# Mutating a minibinder against a PPOX class F420-dependent oxidoreductase

The binder covers a stretch of β-sheet on the target, along with neighbouring loops and helices rich in aromatic side chains. This surface belongs to a PPOX class F420-dependent oxidoreductase from Saccharopolyspora rosea.

Target sequence: MTARLSDRVAALLDSRVFATVATLQPGGAPHLSVVWIGRERCEVVFVVQRGSRKERNLRRDDRAAVLVYPAENPYSYVAVRGRCRLGSERAREIMDGLSLKYTGLRHAEFWPDAPDAHELVVVRLLPRHVHEIGLPPAG

Starting binder, 64 residues: SKYKYFVVIVDKKTKEQIIKDVPKEDIKEVLKEYGVEGFSVSDLGALTIVESPDNIIQVLQIEF

Backbone model:
């Protein structure tokens, strides 16, 4: 049921790309926001604050889409659609990994006034569809 | 604030990328360093793409 992530899609998700996340609001309208993105095995991973629009949307309707593209080539992209699982397991570890990836600092060093770690929710998107446009062959 | 802002600057020739975390109030001055004048932060969305002669620049509002 989970779609595979090709090596080049996995490599893009592992790089310092910024991801646009679409979630569904009550009534079905899309909500878009930009997040730090990561990957564990075949799952796309990001962290949200408890009570955020994204978290509230995903608890009601677990469908999401993620769009990423390389900053140096904005004419190519990957879109991943799937269903999400939400949880707090390893939330600090995962957030620190993302913070190190994007900033070189652990999260508390990057954002000393950030919300308490107990307010972090890990979102794991299980891919159902992966759409690549314009990516060069893996290398 | 629940947002952090990042400015991603890509050199058009070399494809080299610079990523800066930037307080919202400093974004205008950062963009000026790369030849972008008159940038306004009052209507920022999740992603703004700005082009200068030498760079492609993304201004990103990261939401947690």
């Amino acid at each position: 049921m989970t779609a595979r992530l090709s090596d080049r899609v996995a490599a893009l998700l592992d790089s310092r790309v910024f991801a646009t996340v679409a979630t569904l609001q009550p009534g079905g309208a899309p909500h878009l926001s930009v997040v730090w993105i990561g990957r564990e095995r075949c799952e796309v991973v990001f962290v949200v604050q408890r009570g955020s629009r994204k978290e509230r949307n995903l608890r009601r309707d677990d469908r999401a889409a993620v769009l990423v593209y390389p900053a140096e080539n904005p004419y190519s992209y990957v879109a991943v659609r799937g269903r999400c699982r939400l949880g707090s397991e390893r939330a600090r570890e995962i957030m620190d990994g993302l913070s190190l990836k994007y900033t070189g600092l652990r999260h508390a060093e990057f954002w000393p006034d950030a919300p308490d770690a107990h307010e972090l929710v890990v979102v794991r998107l299980l891919p159902r569809h992966v759409h690549e446009i314009g990516l060069p062959p893996a290398g | 604030s629940k947002y952090k802002y990042f400015v991603v600057i890509v050199d058009k020739k070399t494809k080299e990328q610079i990523i800066k975390d930037v307080p919202k109030e400093d974004i205008k001055e950062v963009l000026k360093e790369y030849g972008v004048e008159g940038f306004s932060v009052s209507d920022l969305g999740a992603l703004t793409i700005v082009e200068s002669p030498d760079n492609i620049i993304q201004v990103l509002q990261i939401e947690f």

The binder's fourth strand lies along the target's sheet, where binder E63 forms a backbone hydrogen bond with target V34 and a salt bridge with target K54. All structures and outcomes here are computed predictions, so real binding may differ. Each trial mutates the running best, initially the starting binder, and is compared with it.

## Trial 1

Binder E51, on strand 3, makes no steady contact with the target. How does E51F alter the way the binder recognises the target?

Result: Predicted recognition improves. F51 rests against target P74 and Y75, and binder Q58 now packs against target Y69. A phenyl ring probably suits this proline and tyrosine loop better than a carboxylate does. E51F is carried forward.

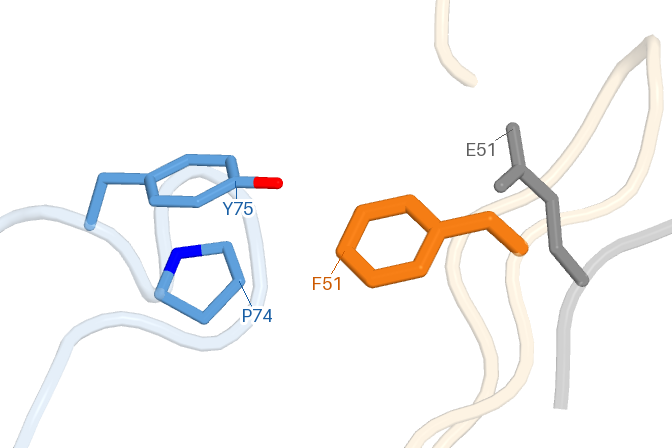
E51F beside target P74 and Y75, with the old side chain gray, the new one orange and target residues blue. Throughout, dashed lines are the polar contacts of just the one model drawn; only those that persist from model to model count as bonds in the text.

## Trial 2

Binder K2, on strand 1, only grazes target Q49, W111 and P115. Would the K2F variant be a stronger or a weaker candidate for binding?

Result: Weaker, by prediction. F2 settles against all three, and binder I62 reaches target V35, but binder F64 loses target Q49. The gains may not repay that disturbance. K2 stays.

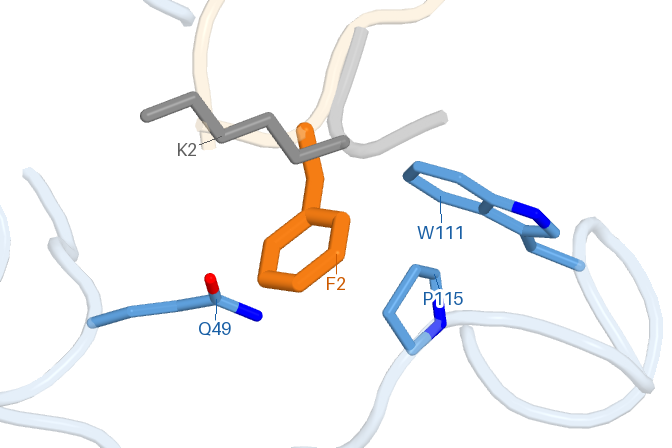
K2F with target Q49, W111 and P115.

## Trial 3

On strand 1, binder K4 touches target F110 and W111, while binder F6 meets target F18, W36, T103 and F110. On strand 4, binder Q58 hydrogen-bonds to target Y69. Can I order K4R, F6L and Q58V together without worrying about losing binding?

Result: No, predicted binding drops sharply, and the variant is discarded. It cannot be placed reliably on the target. Losing an aromatic ring and a hydrogen bond could both matter, but neither effect is isolated.

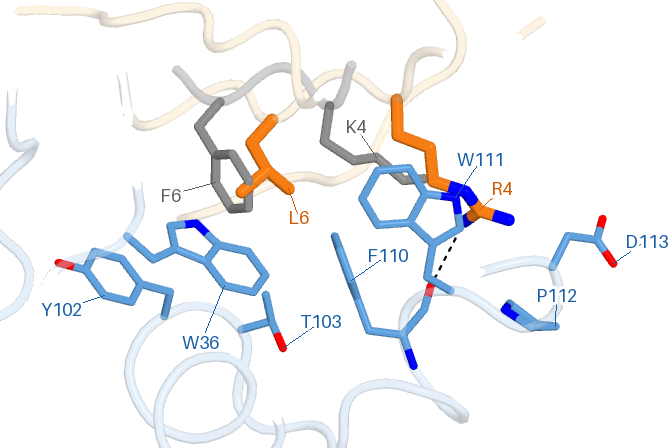
F6L and K4R among target residues including W36, T103, F110 and W111.

## Trial 4

Binder F51 contacts target P74 and Y75; on strand 4, binder I56 touches target P74 and binder Q58 bonds to target Y69. How do F51Y, I56F and Q58I together alter recognition?

Result: Predicted recognition worsens greatly, and no dependable binding arrangement emerges. Isoleucine cannot replace glutamine's side-chain hydrogen bond, and the added bulk may crowd the loop, though the cause is uncertain. The running best stands.

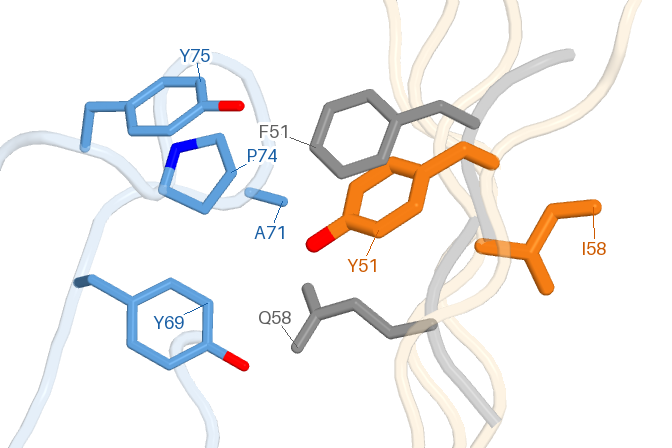
F51Y and Q58I, overlaid on the earlier design's pose, with target Y69, A71, P74 and Y75.

## Trial 5

Binder I62, on strand 4, sits against target F18 and V34. Would I62V make a stronger or a weaker candidate?

Result: Stronger, the prediction suggests. V62 keeps both partners and adds target V35, while binder I49 gains target P74 and binder I56 gains target E72. A shorter β-branched side chain may let the sheet settle closer. I62V joins E51F in the running best.

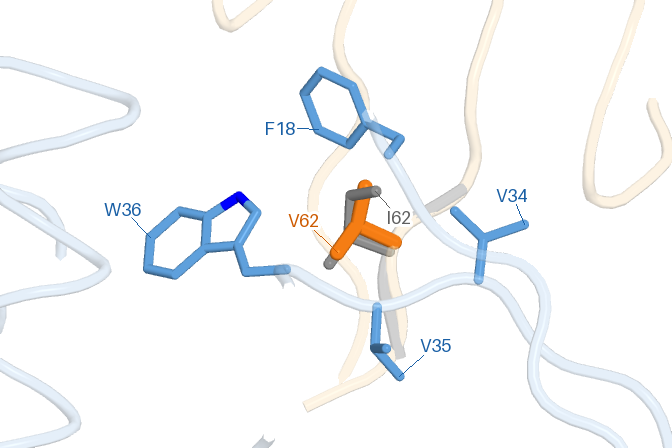
I62V with target F18, V34, V35 and W36.

## Trial 6

Binder K28, in the helix, has no lasting contact with the target. Can I order K28E without risking binding?

Result: Yes, binding is expected to hold steady. E28 also finds no regular partner, which probably explains why the charge reversal is tolerated. The running best keeps K28.

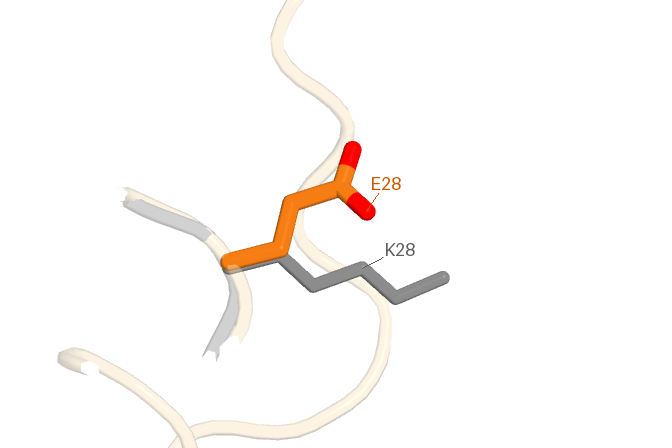
K28E, with no target residue near enough to draw.

## Trial 7

Binder F6 lies among target F18, W36, T103 and F110. How does F6D alter recognition?

Result: Predicted recognition becomes far worse, with no trustworthy placement of the binder. This lone mutation shows that position 6 is sensitive: aspartate likely removes ring packing and brings a charge into largely nonpolar surroundings. F6 stays.

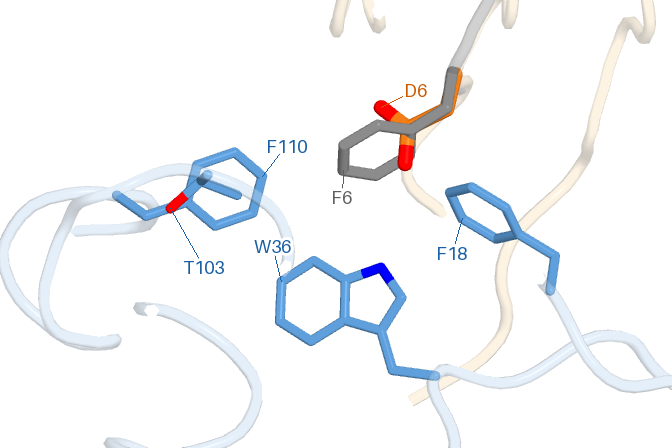
F6D with target F18, W36, T103 and F110.

## Trial 8

Binder K2 brushes target Q49, W111 and P115. On strand 2, binder I18 has no steady partner, and binder D21 touches target F110. Would K2F, I18K and D21H make a stronger or a weaker candidate?

Result: Weaker, as modelled, so none is kept. F2 packs against the residues that lysine brushed, and H21 retains target F110. However, binder I49 loses target P74 and binder I56 loses target E72, suggesting a poorer fit along that loop.

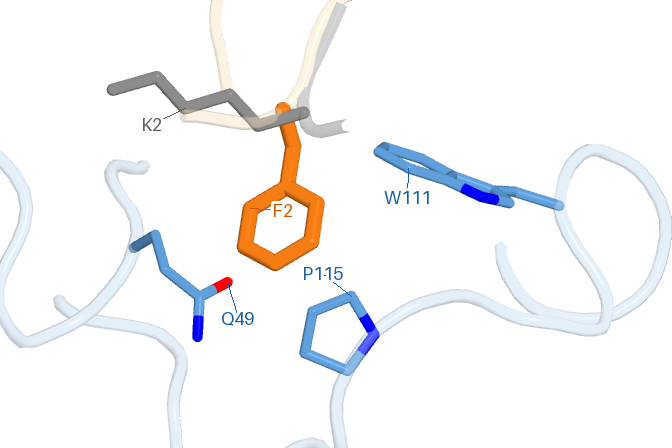
K2F beside target Q49, W111 and P115.

## Trial 9

Binder K2 skims target Q49, W111 and P115, binder I19 on strand 2 meets target R16 and F18, and binder F51 covers target P74 and Y75. Can I order K2L, I19V and F51I without losing binding?

Result: No, binding is predicted to drop. L2 engages target Q49 and P115, and V19 keeps its partners, but I51 has no steady contact. On strand 3, binder L47 and I49 both lose target Y69, and I49 also loses target P74. That strand's looser fit is a plausible cause. The running best is unchanged.

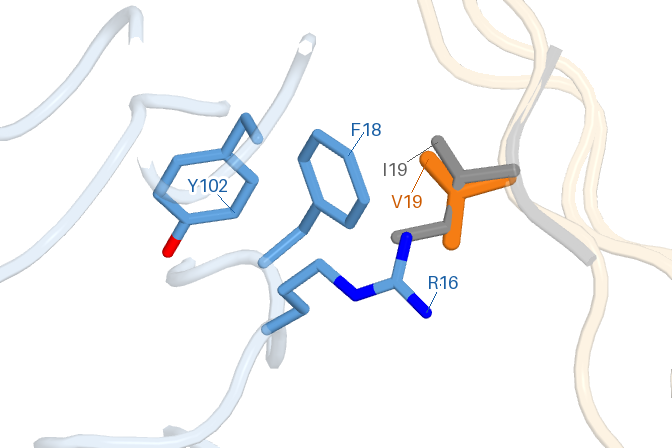
I19V with target R16, F18 and Y102.

## Trial 10

Binder L60, on strand 4, leans on target F18. How does L60V alter recognition?

Result: Predicted recognition worsens. V60 keeps target F18 and adds V34, and binder V62 gains target W36, so the contacts do not explain the decline. L60 stays.

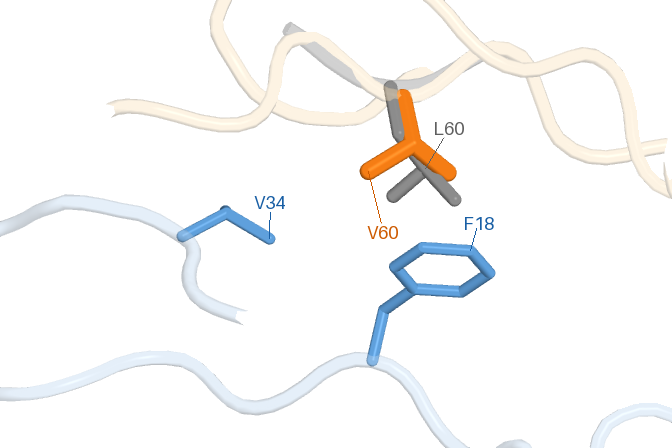
L60V with target F18 and V34.

## Trial 11

Binder K4 touches target F110 and W111, binder L60 touches target F18, and the binder's terminal F64 nestles among target W36, M95 and W111. Would K4H, L60V and F64L make a stronger or a weaker candidate?

Result: Much weaker, by prediction, and the set is dropped. H4 keeps its partners and V60 adds target V34. L64 trades target W36 for V48, Q49, P115 and a backbone hydrogen bond to K54. Binder V62 shifts from target V34 to W36, while binder I49 and I56 lose target P74 and E72 respectively. L60V is unfavourable alone; losing the terminal ring may add to the cost.

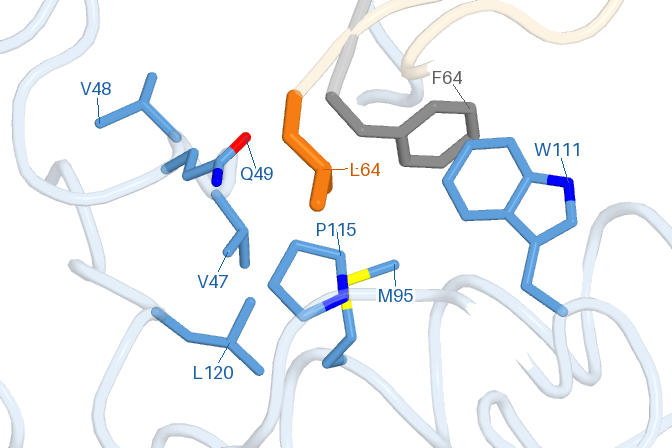
F64L among target residues including V48, Q49, M95, W111 and P115.

## Trial 12

Binder L47 and I49 share target Y69, with I49 also reaching target P74; binder F64 contacts target W36, M95 and W111. Can I order L47I, I49E and F64M without worrying about binding?

Result: No, binding is expected to fall. I47 moves to target V34, E49 only grazes target Y69, and M64 loses target M95. Binder F51 and I56 both leave target P74, and F51 leaves target Y75 too. The charge at position 49 may disrupt packing on this loop, though it is not tested alone. None is retained.

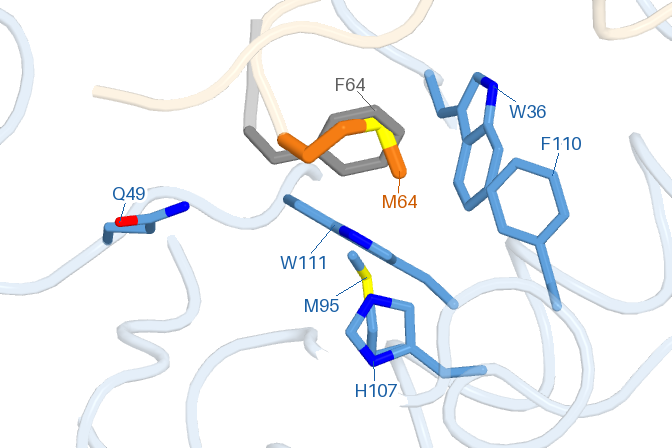
F64M among target residues including W36, M95 and W111.

## Trial 13

Binder V62 fits against target F18, V34 and V35. How does V62A alter recognition?

Result: Recognition is predicted to worsen. A62 scarcely reaches target V34 and binder F6 loses target T103, although binder Q17 gains a hydrogen bond to the backbone of target R16. Alanine is probably too small for the space that valine fills. V62 stays.

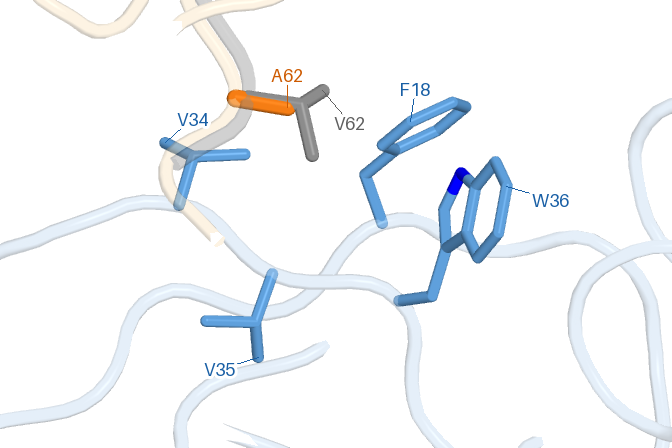
V62A with target F18, V34, V35 and W36.

## Trial 14

Binder I49 touches target Y69 and P74. Binder L60 and V62 share target F18, with V62 also meeting target V34 and V35. Would I49L, L60P and V62I make a stronger or a weaker candidate?

Result: Far weaker, as computed, with no convincing position on the target. Proline lacks a backbone NH and may distort strand 4, while V62I undoes an earlier gain. Their effects cannot be separated from that of I49L. The running best stands.

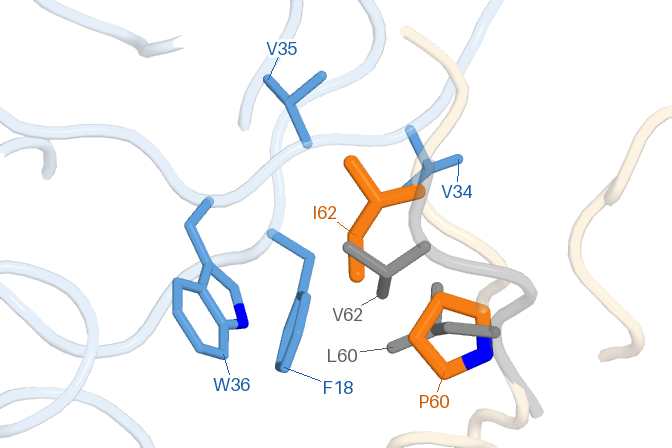
V62I and L60P, overlaid on the earlier design's pose, with target F18, V34, V35 and W36.

## Trial 15

Binder K4 lies against target F110 and W111, binder Q58 bonds to target Y69, and binder V62 meets target F18, V34 and V35. Can I order K4Y, Q58E and V62W without sacrificing binding?

Result: No, predicted binding falls steeply, and the arrangement is too uncertain to assign contacts. Tryptophan may overfill a site where valine outperforms even isoleucine, but the other mutations could contribute. All are discarded.

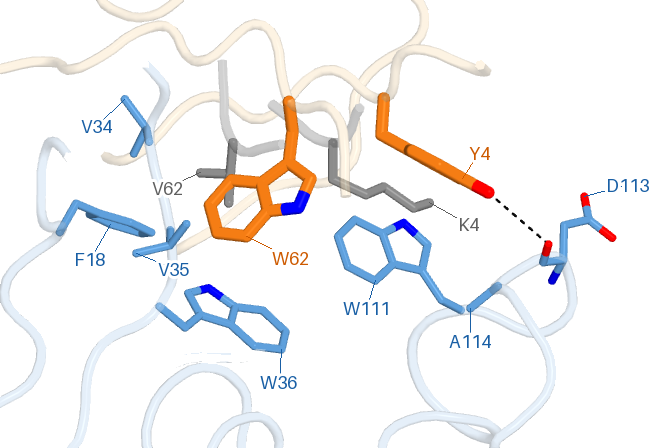
V62W and K4Y among target residues including F18, V34, W36 and W111.

## Trial 16

Binder K4 rests on target F110 and W111. How does K4E alter recognition?

Result: Modelled recognition worsens. E4 keeps target F110 but loses W111. Lysine's long chain and positive charge probably suit a tryptophan ring better than a shorter, negative side chain does. K4 stays.

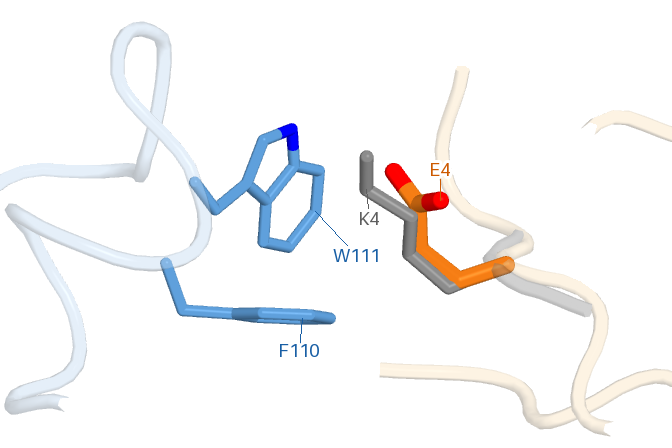
K4E with target F110 and W111.

## Trial 17

Binder L60 contacts target F18. Would L60F make a stronger or a weaker candidate?

Result: Weaker, the prediction suggests. F60 adds target V34, and binder Q58 hydrogen-bonds to the backbone of target A71. Yet binder I49 loses target Y69 and P74, and binder F51 also loses target P74. The larger ring may prop strand 3 away from the loop. L60 is retained.

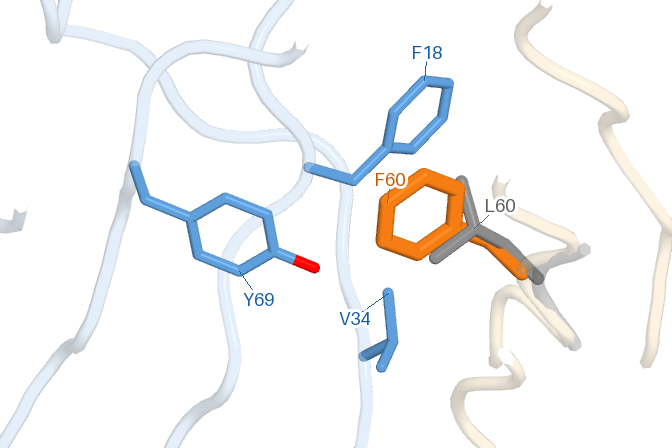
L60F with target F18, V34 and Y69.

## Trial 18

Binder K2 makes glancing contact with target Q49, W111 and P115. Can I order K2R without worrying about losing binding?

Result: Yes, predicted binding stays about the same. R2 only brushes target W111 and P115, so one flexible cation apparently serves as well as the other. The running best keeps K2.

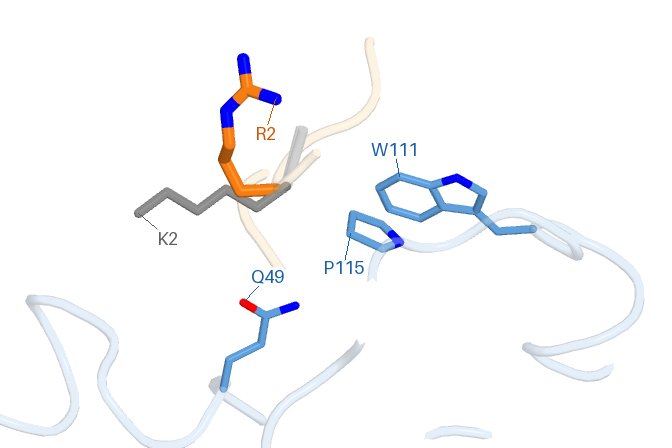
K2R with target Q49, W111 and P115.

## Trial 19

Binder K2 lightly touches target Q49, W111 and P115, binder E33 in the helix has no steady contact, and binder Q61 on strand 4 grazes target V34. How do K2F, E33K and Q61K together alter recognition?

Result: Predicted recognition improves, and all three are carried forward. F2 packs against target Q49, P115 and H118, while K33 still lacks a steady partner and K61 still only grazes target V34. In trials 2 and 8 the ring meets target W111 instead of H118, so its placement may matter. The added positive charge could also contribute, and no single mutation can take the credit.

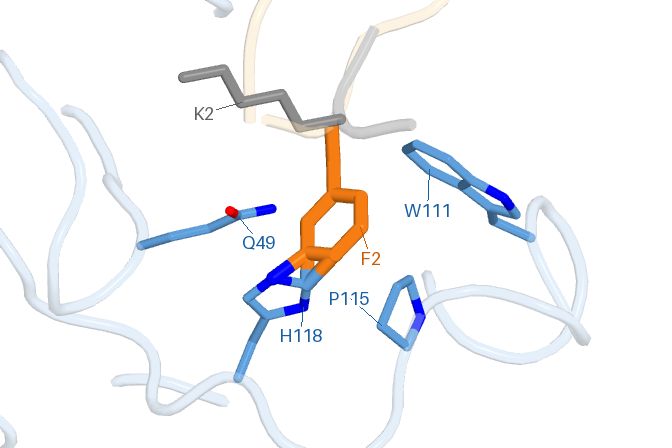
K2F with target Q49, W111, P115 and H118.

## What this target wants from a binder

The overall best design comes from trial 19 and carries K2F, E33K, E51F, Q61K and I62V. It is predicted to be a far better candidate than the starting binder, with a confidently modelled interface.

Final sequence: SFYKYFVVIVDKKTKEQIIKDVPKEDIKEVLKKYGVEGFSVSDLGALTIVFSPDNIIQVLKVEF

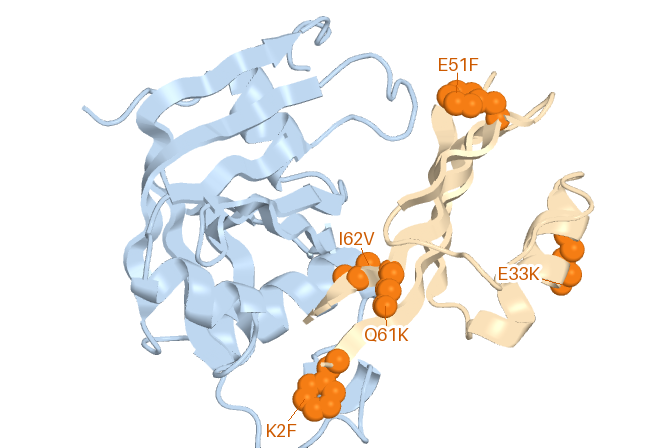
The whole final complex, with the target pale blue, the binder pale orange and side chains that differ from the start as orange spheres.

The predictions favour a closely fitted nonpolar centre around target F18, V34 and W36. Binder position 6 suits phenylalanine, position 60 prefers leucine to valine or phenylalanine, and position 62 prefers valine to isoleucine or alanine. Alongside, binder F64 packs against target W36, M95 and W111, and lysine suits binder position 4, against target F110 and W111. Binder E63 retains its backbone hydrogen bond and salt bridge, though no trial tests it.

At the target loop from Y69 to Y75, the predictions favour phenylalanine at binder position 51, accompanied by nonpolar L47, I49 and I56 and hydrogen-bonding Q58. Phenylalanine at binder position 2 is favoured only in the variant that also carries E33K and Q61K.

The predictions argue against acidic side chains at binder positions 4 and 6. Less certainly, because these come with other mutations, they also disfavour charge at 49, proline at 60, tryptophan at 62 and removing the ring at 64. Extra contacts at one site tend to be a poor trade when packing on the target's loop is lost.